# Editing a minibinder against an anti-sigma F factor antagonist

The binder covers a mostly helical surface on the anti-sigma F factor antagonist of an Oscillospiraceae bacterium. Isoleucines, glycines and serines occupy the middle of this surface, with histidines and charged side chains around them.

Target sequence: MSVYRQKGGFSLQIELTIHDKTLVVWLSGELDHHVAKQVRLMIERTLPGKNIKHLVFDFSDLTFMDSSGIGMIIGRYKLIKSIGGHVALVCKNLQMKRLIEMSGLTKLIQIYPDVNQAISEVTTA

Starting design, an 88-residue minibinder: MSIEDYLEDLREDHREFLEDVEDVAEESKDPEEAIEFLESMIKTAANALEYYERRKGFSEDDLRAFREVIDDYADQLREILERFRRDD

Folding the sequences together gives this model.
């Protein structure tokens, strides 16, 4: 179920969907300071009252991420861990996968090749 | 939004990021993993600068100010890392 869509005019950049207790955040384009702030706010508005425990970032269509994106993800990791949940990343692109690995995020969060696998893993972890 | 306002917002975000990064590192069960995590964060801190160097409308003065913000963030990450190395 889609909860939010960012800027329905030209291109979809952000979409939140809920699968049971897992919130899936799909992002396209570039995850910069402005986008990172919007994603954080959208997640914060969605979590209350929805019984969400786990978070999946779907980076399948993400082309770039800077330190603001990395910082936002770490903050969401900390939040989800505090309620006993798990966070996962979805990435198919080798270049983006290497960026995520270089960022240190893989010390905390595992990468999966598709959303369904990521959802299964955070649910059974 | 002026460049000054944008950089101030970014510094504010960096303060929050530093708190989160330090908390995550402190909660690590393995000090070596915490050190590696922090080293990786420092290496990638400049990613934002590369992005903004490609954008139209930034003067060399604007980019210099942005670099200063990024360098300050990286320096603060290094300060956190040094504390973990001494406590190890």
């Amino acid at each position: 179920m889609s909860v939010y869509r960012q800027k329905g005019g030209f291109s979809l950049q952000i979409e939140l969907t809920i699968h049971d207790k897992t919130l899936v955040v799909w992002l396209s384009g570039e995850l910069d300071h402005h986008v990172a702030k919007q994603v954080r706010l959208m997640i914060e508005r969605t979590l209350p009252g929805k019984n969400i425990k786990h978070l999946v970032f779907d980076f399948s269509d993400l082309t770039f991420m800077d330190s603001s994106g990395i910082g936002m993800i770490i903050g969401r990791y900390k939040l989800i861990k505090s309620i006993g949940g798990h966070v996962a990343l979805v990435c198919k692109n080798l270049q983006m996968k290497r960026l995520i690995e270089m960022s240190g995020l893989t010390k905390l969060i595992q990468i999966y090749p598709d959303v369904n696998q990521a959802i299964s893993e955070v649910t059974t972890a | 939004m002026s460049i000054e306002d944008y950089l101030e917002d970014l510094r504010e975000d960096h303060r929050e990021f530093l708190e989160d990064v330090e908390d995550v590192a402190e909660e690590s069960k393995d000090p070596e993993e915490a050190i590696e995590f922090l080293e990786s964060m420092i290496k990638t801190a400049a990613n934002a600068l590369e992005y903004y160097e490609r954008r139209k409308g930034f003067s060399e003065d604007d980019l210099r100010a942005f670099r200063e913000v990024i360098d300050d963030y990286a320096d603060q990450l290094r300060e956190i890392l040094e504390r973990f190395r001494r406590d190890d």

The binder's first helix runs from target His33 past Gly71 to Lys78, while its second reaches from target Lys107 across Ile74 and Ile70 to Asp66 and Glu30. All structures and binding outcomes here are computed, and none has been measured. Each trial edits the best design so far, and an edit is carried forward only if it improves predicted binding.

## Trial 1: methionine 1 to glutamate

Binder Met1 sits in a loop, without steady target contact. Relative to the starting design, the glutamate variant is predicted to bind about the same. Glu1 hydrogen-bonds to target His34, and binder Glu27 forms a salt bridge with target Lys81. Such exposed pairings may gain little over contact with water.

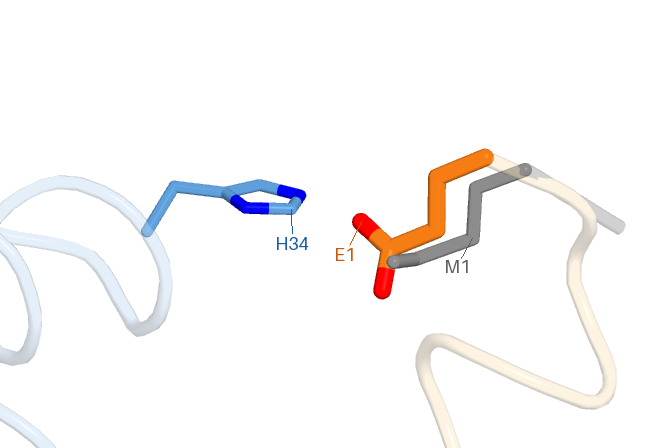
Methionine 1 to glutamate, with the old side chain gray, the new one orange and target His34 blue. These views use one predicted model apiece and draw its polar contacts as dashes; a bond that most other predictions lack is treated as absent in the text.

## Trial 2: glutamate 36 to tyrosine

Glu36, on the binder's second helix, makes a salt bridge with target Lys107. In the tyrosine variant, predicted recognition of the target is essentially unchanged. Tyr36 lies against the same lysine, so packing may compensate for the lost charge pair.

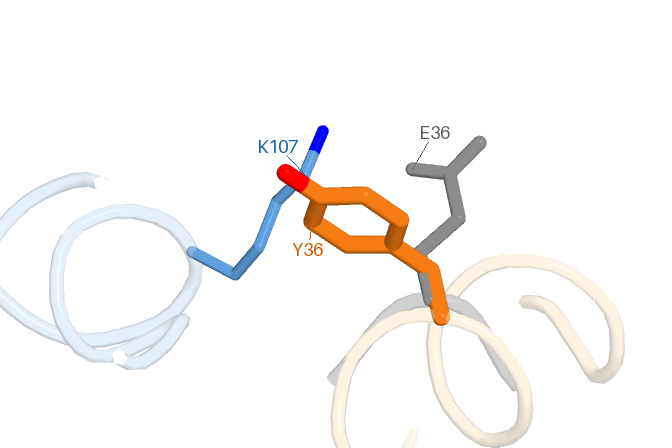
Glutamate 36 to tyrosine, beside target Lys107.

## Trial 3: arginine 54 to asparagine

Binder Arg54, late in the second helix, has no lasting contact with the target. Against the best design so far, the asparagine variant roughly ties on predicted affinity. Asn54 is equally unengaged, and the bridge from binder Glu27 to target Lys81 reappears without evident benefit.

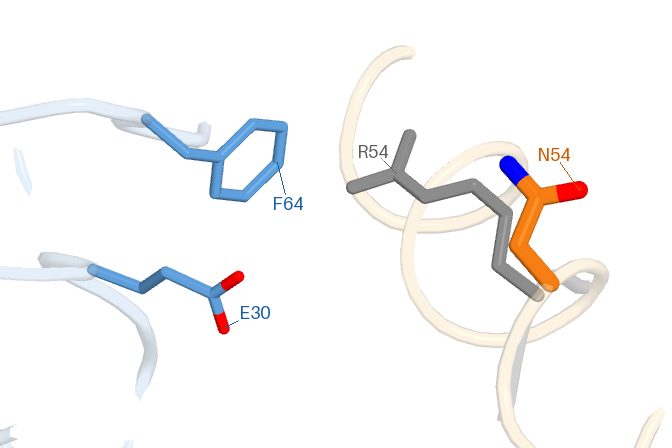
Arginine 54 to asparagine, with target Glu30 and Phe64.

## Trial 4: alanine 45 to phenylalanine

Ala45, on the binder's second helix, only grazes target Ser67. With phenylalanine here, the design is expected to bind far worse.

The ring presses on Ser67, and contacts shift across the interface. Some form, including one between binder Phe17 and target Ile74, but binder Phe17, Ala48 and Tyr51 lose their packing against target Ser68, Asp66 and Glu30, respectively. The bulky ring likely wedges the binder out of position.

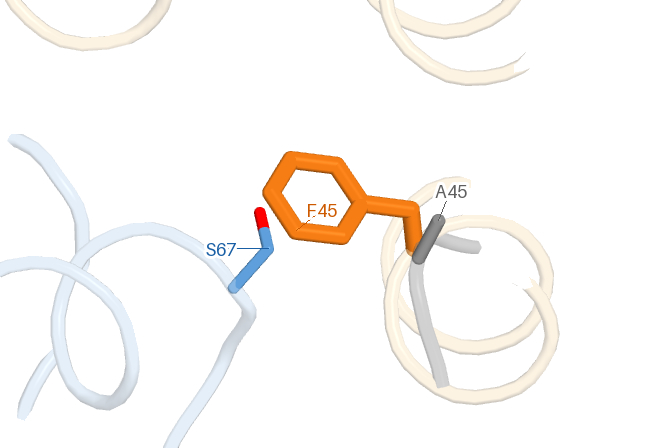
Alanine 45 to phenylalanine, beside target Ser67.

## Trial 5: phenylalanine 37 to histidine

Binder Phe37, on the second helix, rests against target Ile74, Gly104 and Leu108. In the histidine variant, modelled recognition is far poorer than in the best design so far. The binder cannot be placed reliably, so its new contacts are unknown. A smaller, polar ring plausibly suits this hydrophobic patch badly.

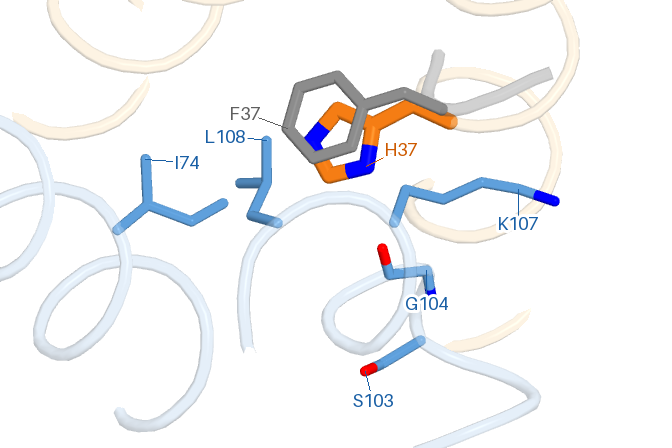
Phenylalanine 37 to histidine, with target Ile74, Gly104 and Leu108.

## Trial 6: methionine 41 to tryptophan

One turn along, binder Met41 lies on target Ile70 and Ile74. The tryptophan variant loses on predicted affinity. Trp41 keeps both partners and adds target Gly71, while binder Asp9 and Glu27 gain salt bridges to target Lys37 and Lys81. These gains do not explain the loss, though flexible methionine may fit the surface more comfortably than a large, rigid ring.

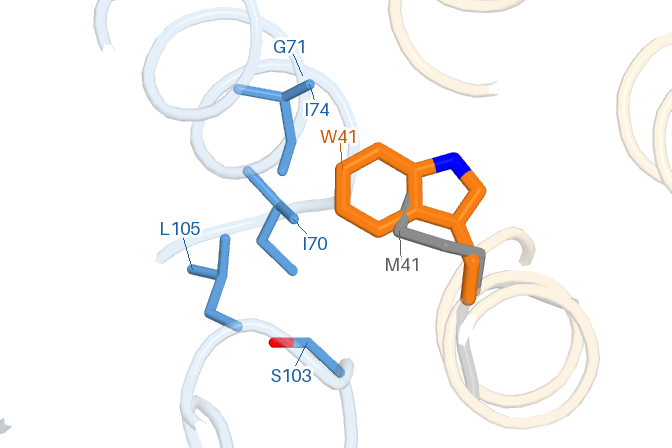
Methionine 41 to tryptophan, with target Ile70, Gly71 and Ile74.

## Trial 7: serine 40 to asparagine

Binder Ser40, on the second helix, brushes target Met102, Ser103 and Gly104. Relative to the best design so far, the asparagine variant is predicted to bind about as well. Asn40 settles against Met102 and Gly104. Elsewhere, binder Val24 and Thr44 gain packing while binder Asp20 leaves target Gly75, and these small changes may cancel.

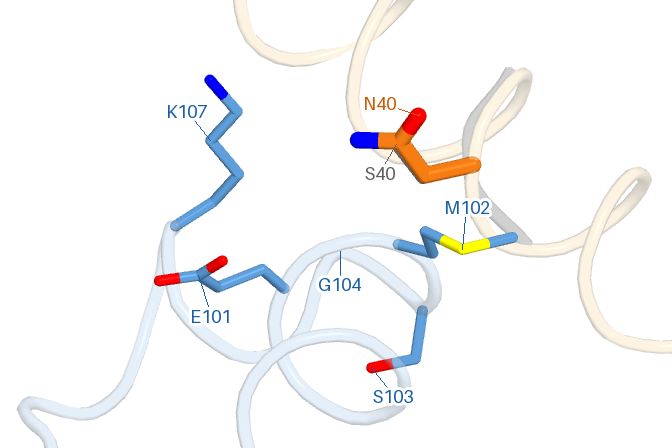
Serine 40 to asparagine, near target Met102, Ser103 and Gly104.

## Trial 8: valine 24 to tryptophan

Val24, on the binder's first helix, nestles against target Tyr77 and Leu108. In the tryptophan variant, recognition is predicted to be far poorer. No dependable bound arrangement emerges. Both side chains are hydrophobic, so the likely difficulty is fitting tryptophan into the space that valine fills.

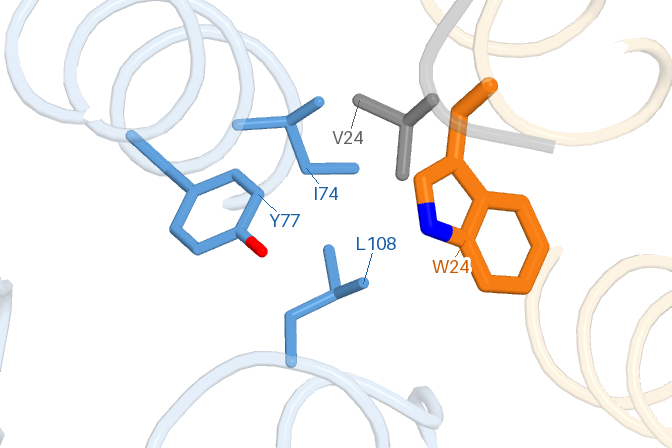
Valine 24 to tryptophan, with target Ile74, Tyr77 and Leu108.

## Trial 9: histidine 14 to glutamine

Binder His14, on the first helix, makes marginal contact with target Ser67. Against the best design so far, still the starting sequence, the glutamine variant wins on predicted affinity, and the edit is carried forward.

Gln14 has no steady partner on the target. Binder Glu27 again pairs with target Lys81, but that bridge also accompanies earlier ties and losses. The contacts therefore leave this improvement unexplained.

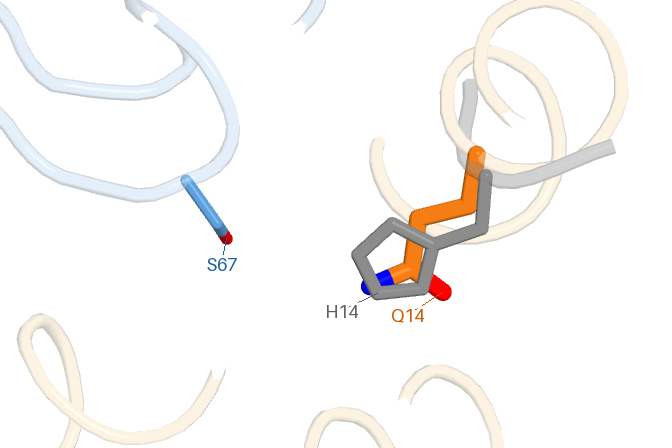
Histidine 14 to glutamine, near target Ser67.

## Trial 10: leucine 10 to valine

In the Gln14 design, Leu10 of the binder's first helix meets target His33 through packing and a backbone hydrogen bond. The valine variant is expected to bind much the same. Val10 retains the packing without the hydrogen bond, suggesting that a shorter hydrophobic side chain suffices.

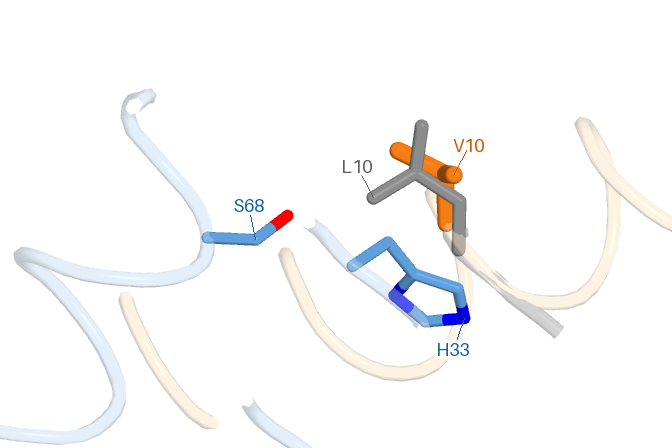
Leucine 10 to valine, beside target His33.

## Trial 11: phenylalanine 17 to isoleucine

Binder Phe17, midway along the first helix, covers target Ser68 and Gly71. In the isoleucine variant, computed recognition is poorer than in the best design so far.

Ile17 reaches only Gly71. Binder Asp13 loses its salt bridge to target Lys37, although binder Ala45 gains a backbone hydrogen bond to target Ser67. Small residues leave the target's backbone accessible, and a flat ring probably covers it better than a short, branched chain.

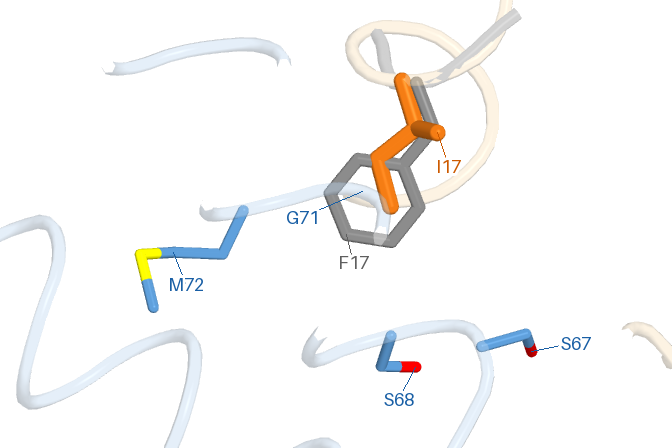
Phenylalanine 17 to isoleucine, with target Ser68 and Gly71.

## Trial 12: phenylalanine 17 to tyrosine

This edit puts a hydroxyl on binder Phe17, the ring lying over target Ser68 and Gly71. The tyrosine variant wins on expected affinity and becomes the best design so far.

Tyr17 preserves both contacts and hydrogen-bonds to the backbone of Ser68. Binder Asp9, Val24 and Phe37 also gain contacts with target His33, Lys78 and Lys107, respectively. The likely advantage is a polar anchor added at no cost to ring packing.

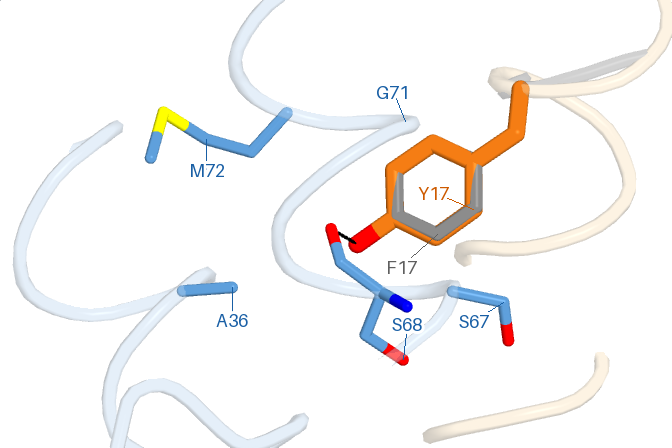
Phenylalanine 17 to tyrosine, with target Ser68, Gly71 and Met72.

## Trial 13: tyrosine 17 to asparagine

Binder Tyr17 now packs against target Ser68 and Gly71 and bonds to the Ser68 backbone. Relative to that design, the asparagine variant is predicted to bind far worse.

Asn17 keeps only Gly71. Binder Glu16 gains a salt bridge to target Arg40, but binder Asp9 and Leu10 lose hydrogen bonds to target His33, and Asp9 loses its bridge to target Lys37. A polar group apparently needs the reach and surface of the ring to be useful here.

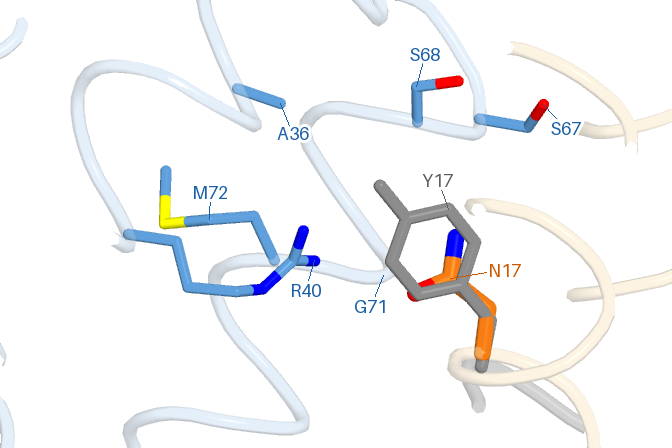
Tyrosine 17 to asparagine, with target Arg40, Ser68 and Gly71.

## Trial 14: lysine 43 to arginine

Binder Lys43, on the second helix, lightly touches target Met102. In the arginine variant, predicted recognition about equals that of the best design so far. Arg43 holds no steady contact, and packing elsewhere shifts only a little. Neither positive side chain seems to contribute much.

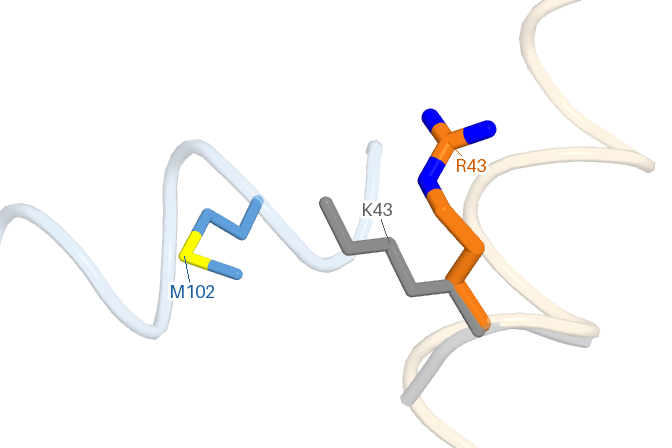
Lysine 43 to arginine, near target Met102.

## Trial 15: aspartate 9 to serine

Asp9, on the binder's first helix, hydrogen-bonds to target His33 and pairs with target Lys37. The serine variant roughly ties on modelled affinity. Ser9 keeps the hydrogen bond and gives up the salt bridge, which may be dispensable because binder Asp13 also pairs with that lysine.

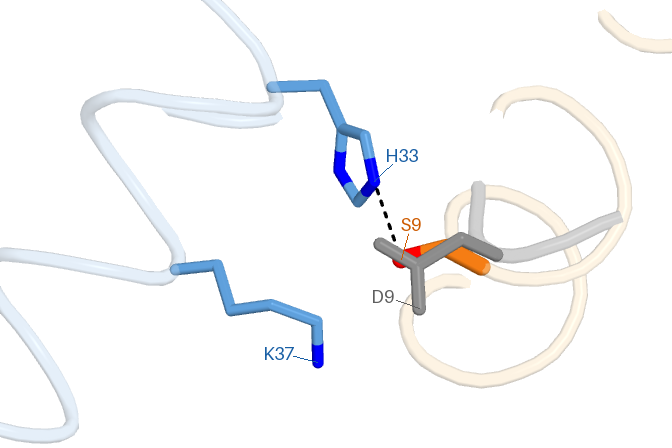
Aspartate 9 to serine, with target His33 and Lys37.

## Trial 16: alanine 48 to threonine

Binder Ala48, on the second helix, sits against target Asp66. Relative to the best design so far, the threonine variant is predicted to bind better, and the edit is kept.

Thr48 still touches Asp66 and adds a hydrogen bond to the backbone of target Ser67. Binder Tyr52 bonds to Asp66, binder Thr44 trades target Ser103 for Ser67, and binder Met41 loses contact with target Gly104. As with Tyr17, the gain plausibly comes from a hydroxyl that reaches the target's backbone while the side chain keeps its packing.

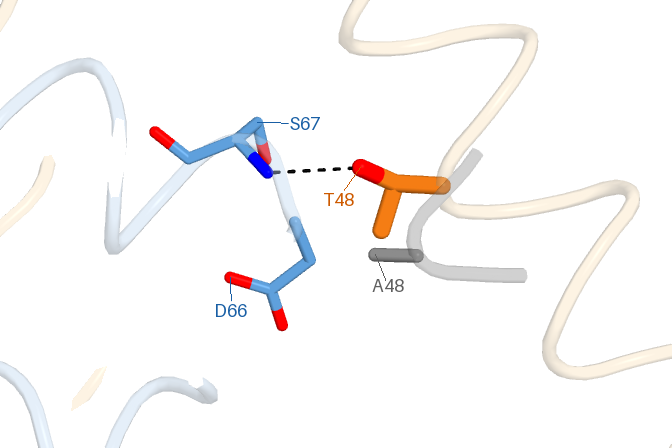
Alanine 48 to threonine, beside target Asp66 and Ser67.

## Trial 17: serine 40 to histidine

In the Thr48 design, binder Ser40 rests on target Ser103. In the histidine variant, expected recognition is about the same. His40 spreads over target Met102, Ser103 and Gly104 and hydrogen-bonds to the Met102 backbone. As with asparagine here, the added contact may only repay the cost of stripping water from a larger polar group.

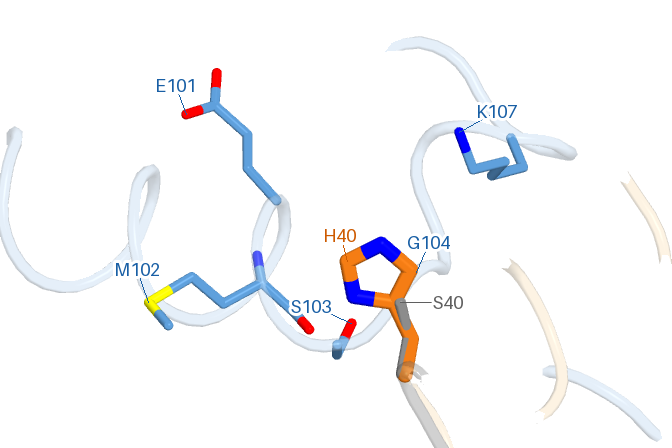
Serine 40 to histidine, with target Met102, Ser103 and Gly104.

## The final design

The best design overall combines histidine 14 to glutamine, phenylalanine 17 to tyrosine and alanine 48 to threonine. It is predicted to bind far better than the start, and its interface is modelled with confidence.

Final sequence: MSIEDYLEDLREDQREYLEDVEDVAEESKDPEEAIEFLESMIKTAANTLEYYERRKGFSEDDLRAFREVIDDYADQLREILERFRRDD

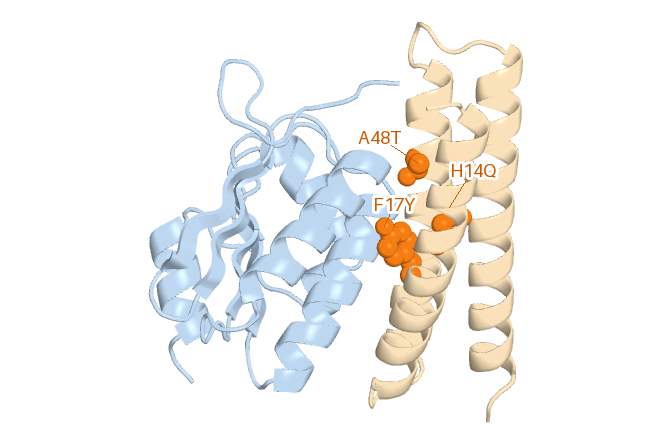
The final complex, with the target pale blue, the binder pale orange and binder side chains Gln14, Tyr17 and Thr48 as orange spheres.

## What this target wants from a binder

The predictions favor a closely fitted hydrophobic center: binder Val24 against target Tyr77 and Leu108, binder Phe37 against Ile74 and Leu108, and binder Met41 against Ile70 and Ile74. Beside it, they favor side chains that both pack and hydrogen-bond to the target's backbone, with tyrosine at binder position 17 reaching Ser68 and threonine at 48 reaching Ser67. Glutamine is preferred to histidine at 14, for unclear reasons.

Around the rim, acidic binder residues face target Lys37, Lys78, Lys81 and Lys107, although the bridges from binder positions 9 and 36 each appear replaceable. Binder positions 1, 10, 40, 43 and 54 also tolerate the edits tried.

The predictions disfavor large rings at binder positions 24, 41 and 45, polar histidine at 37, and removal of the aromatic ring at 17.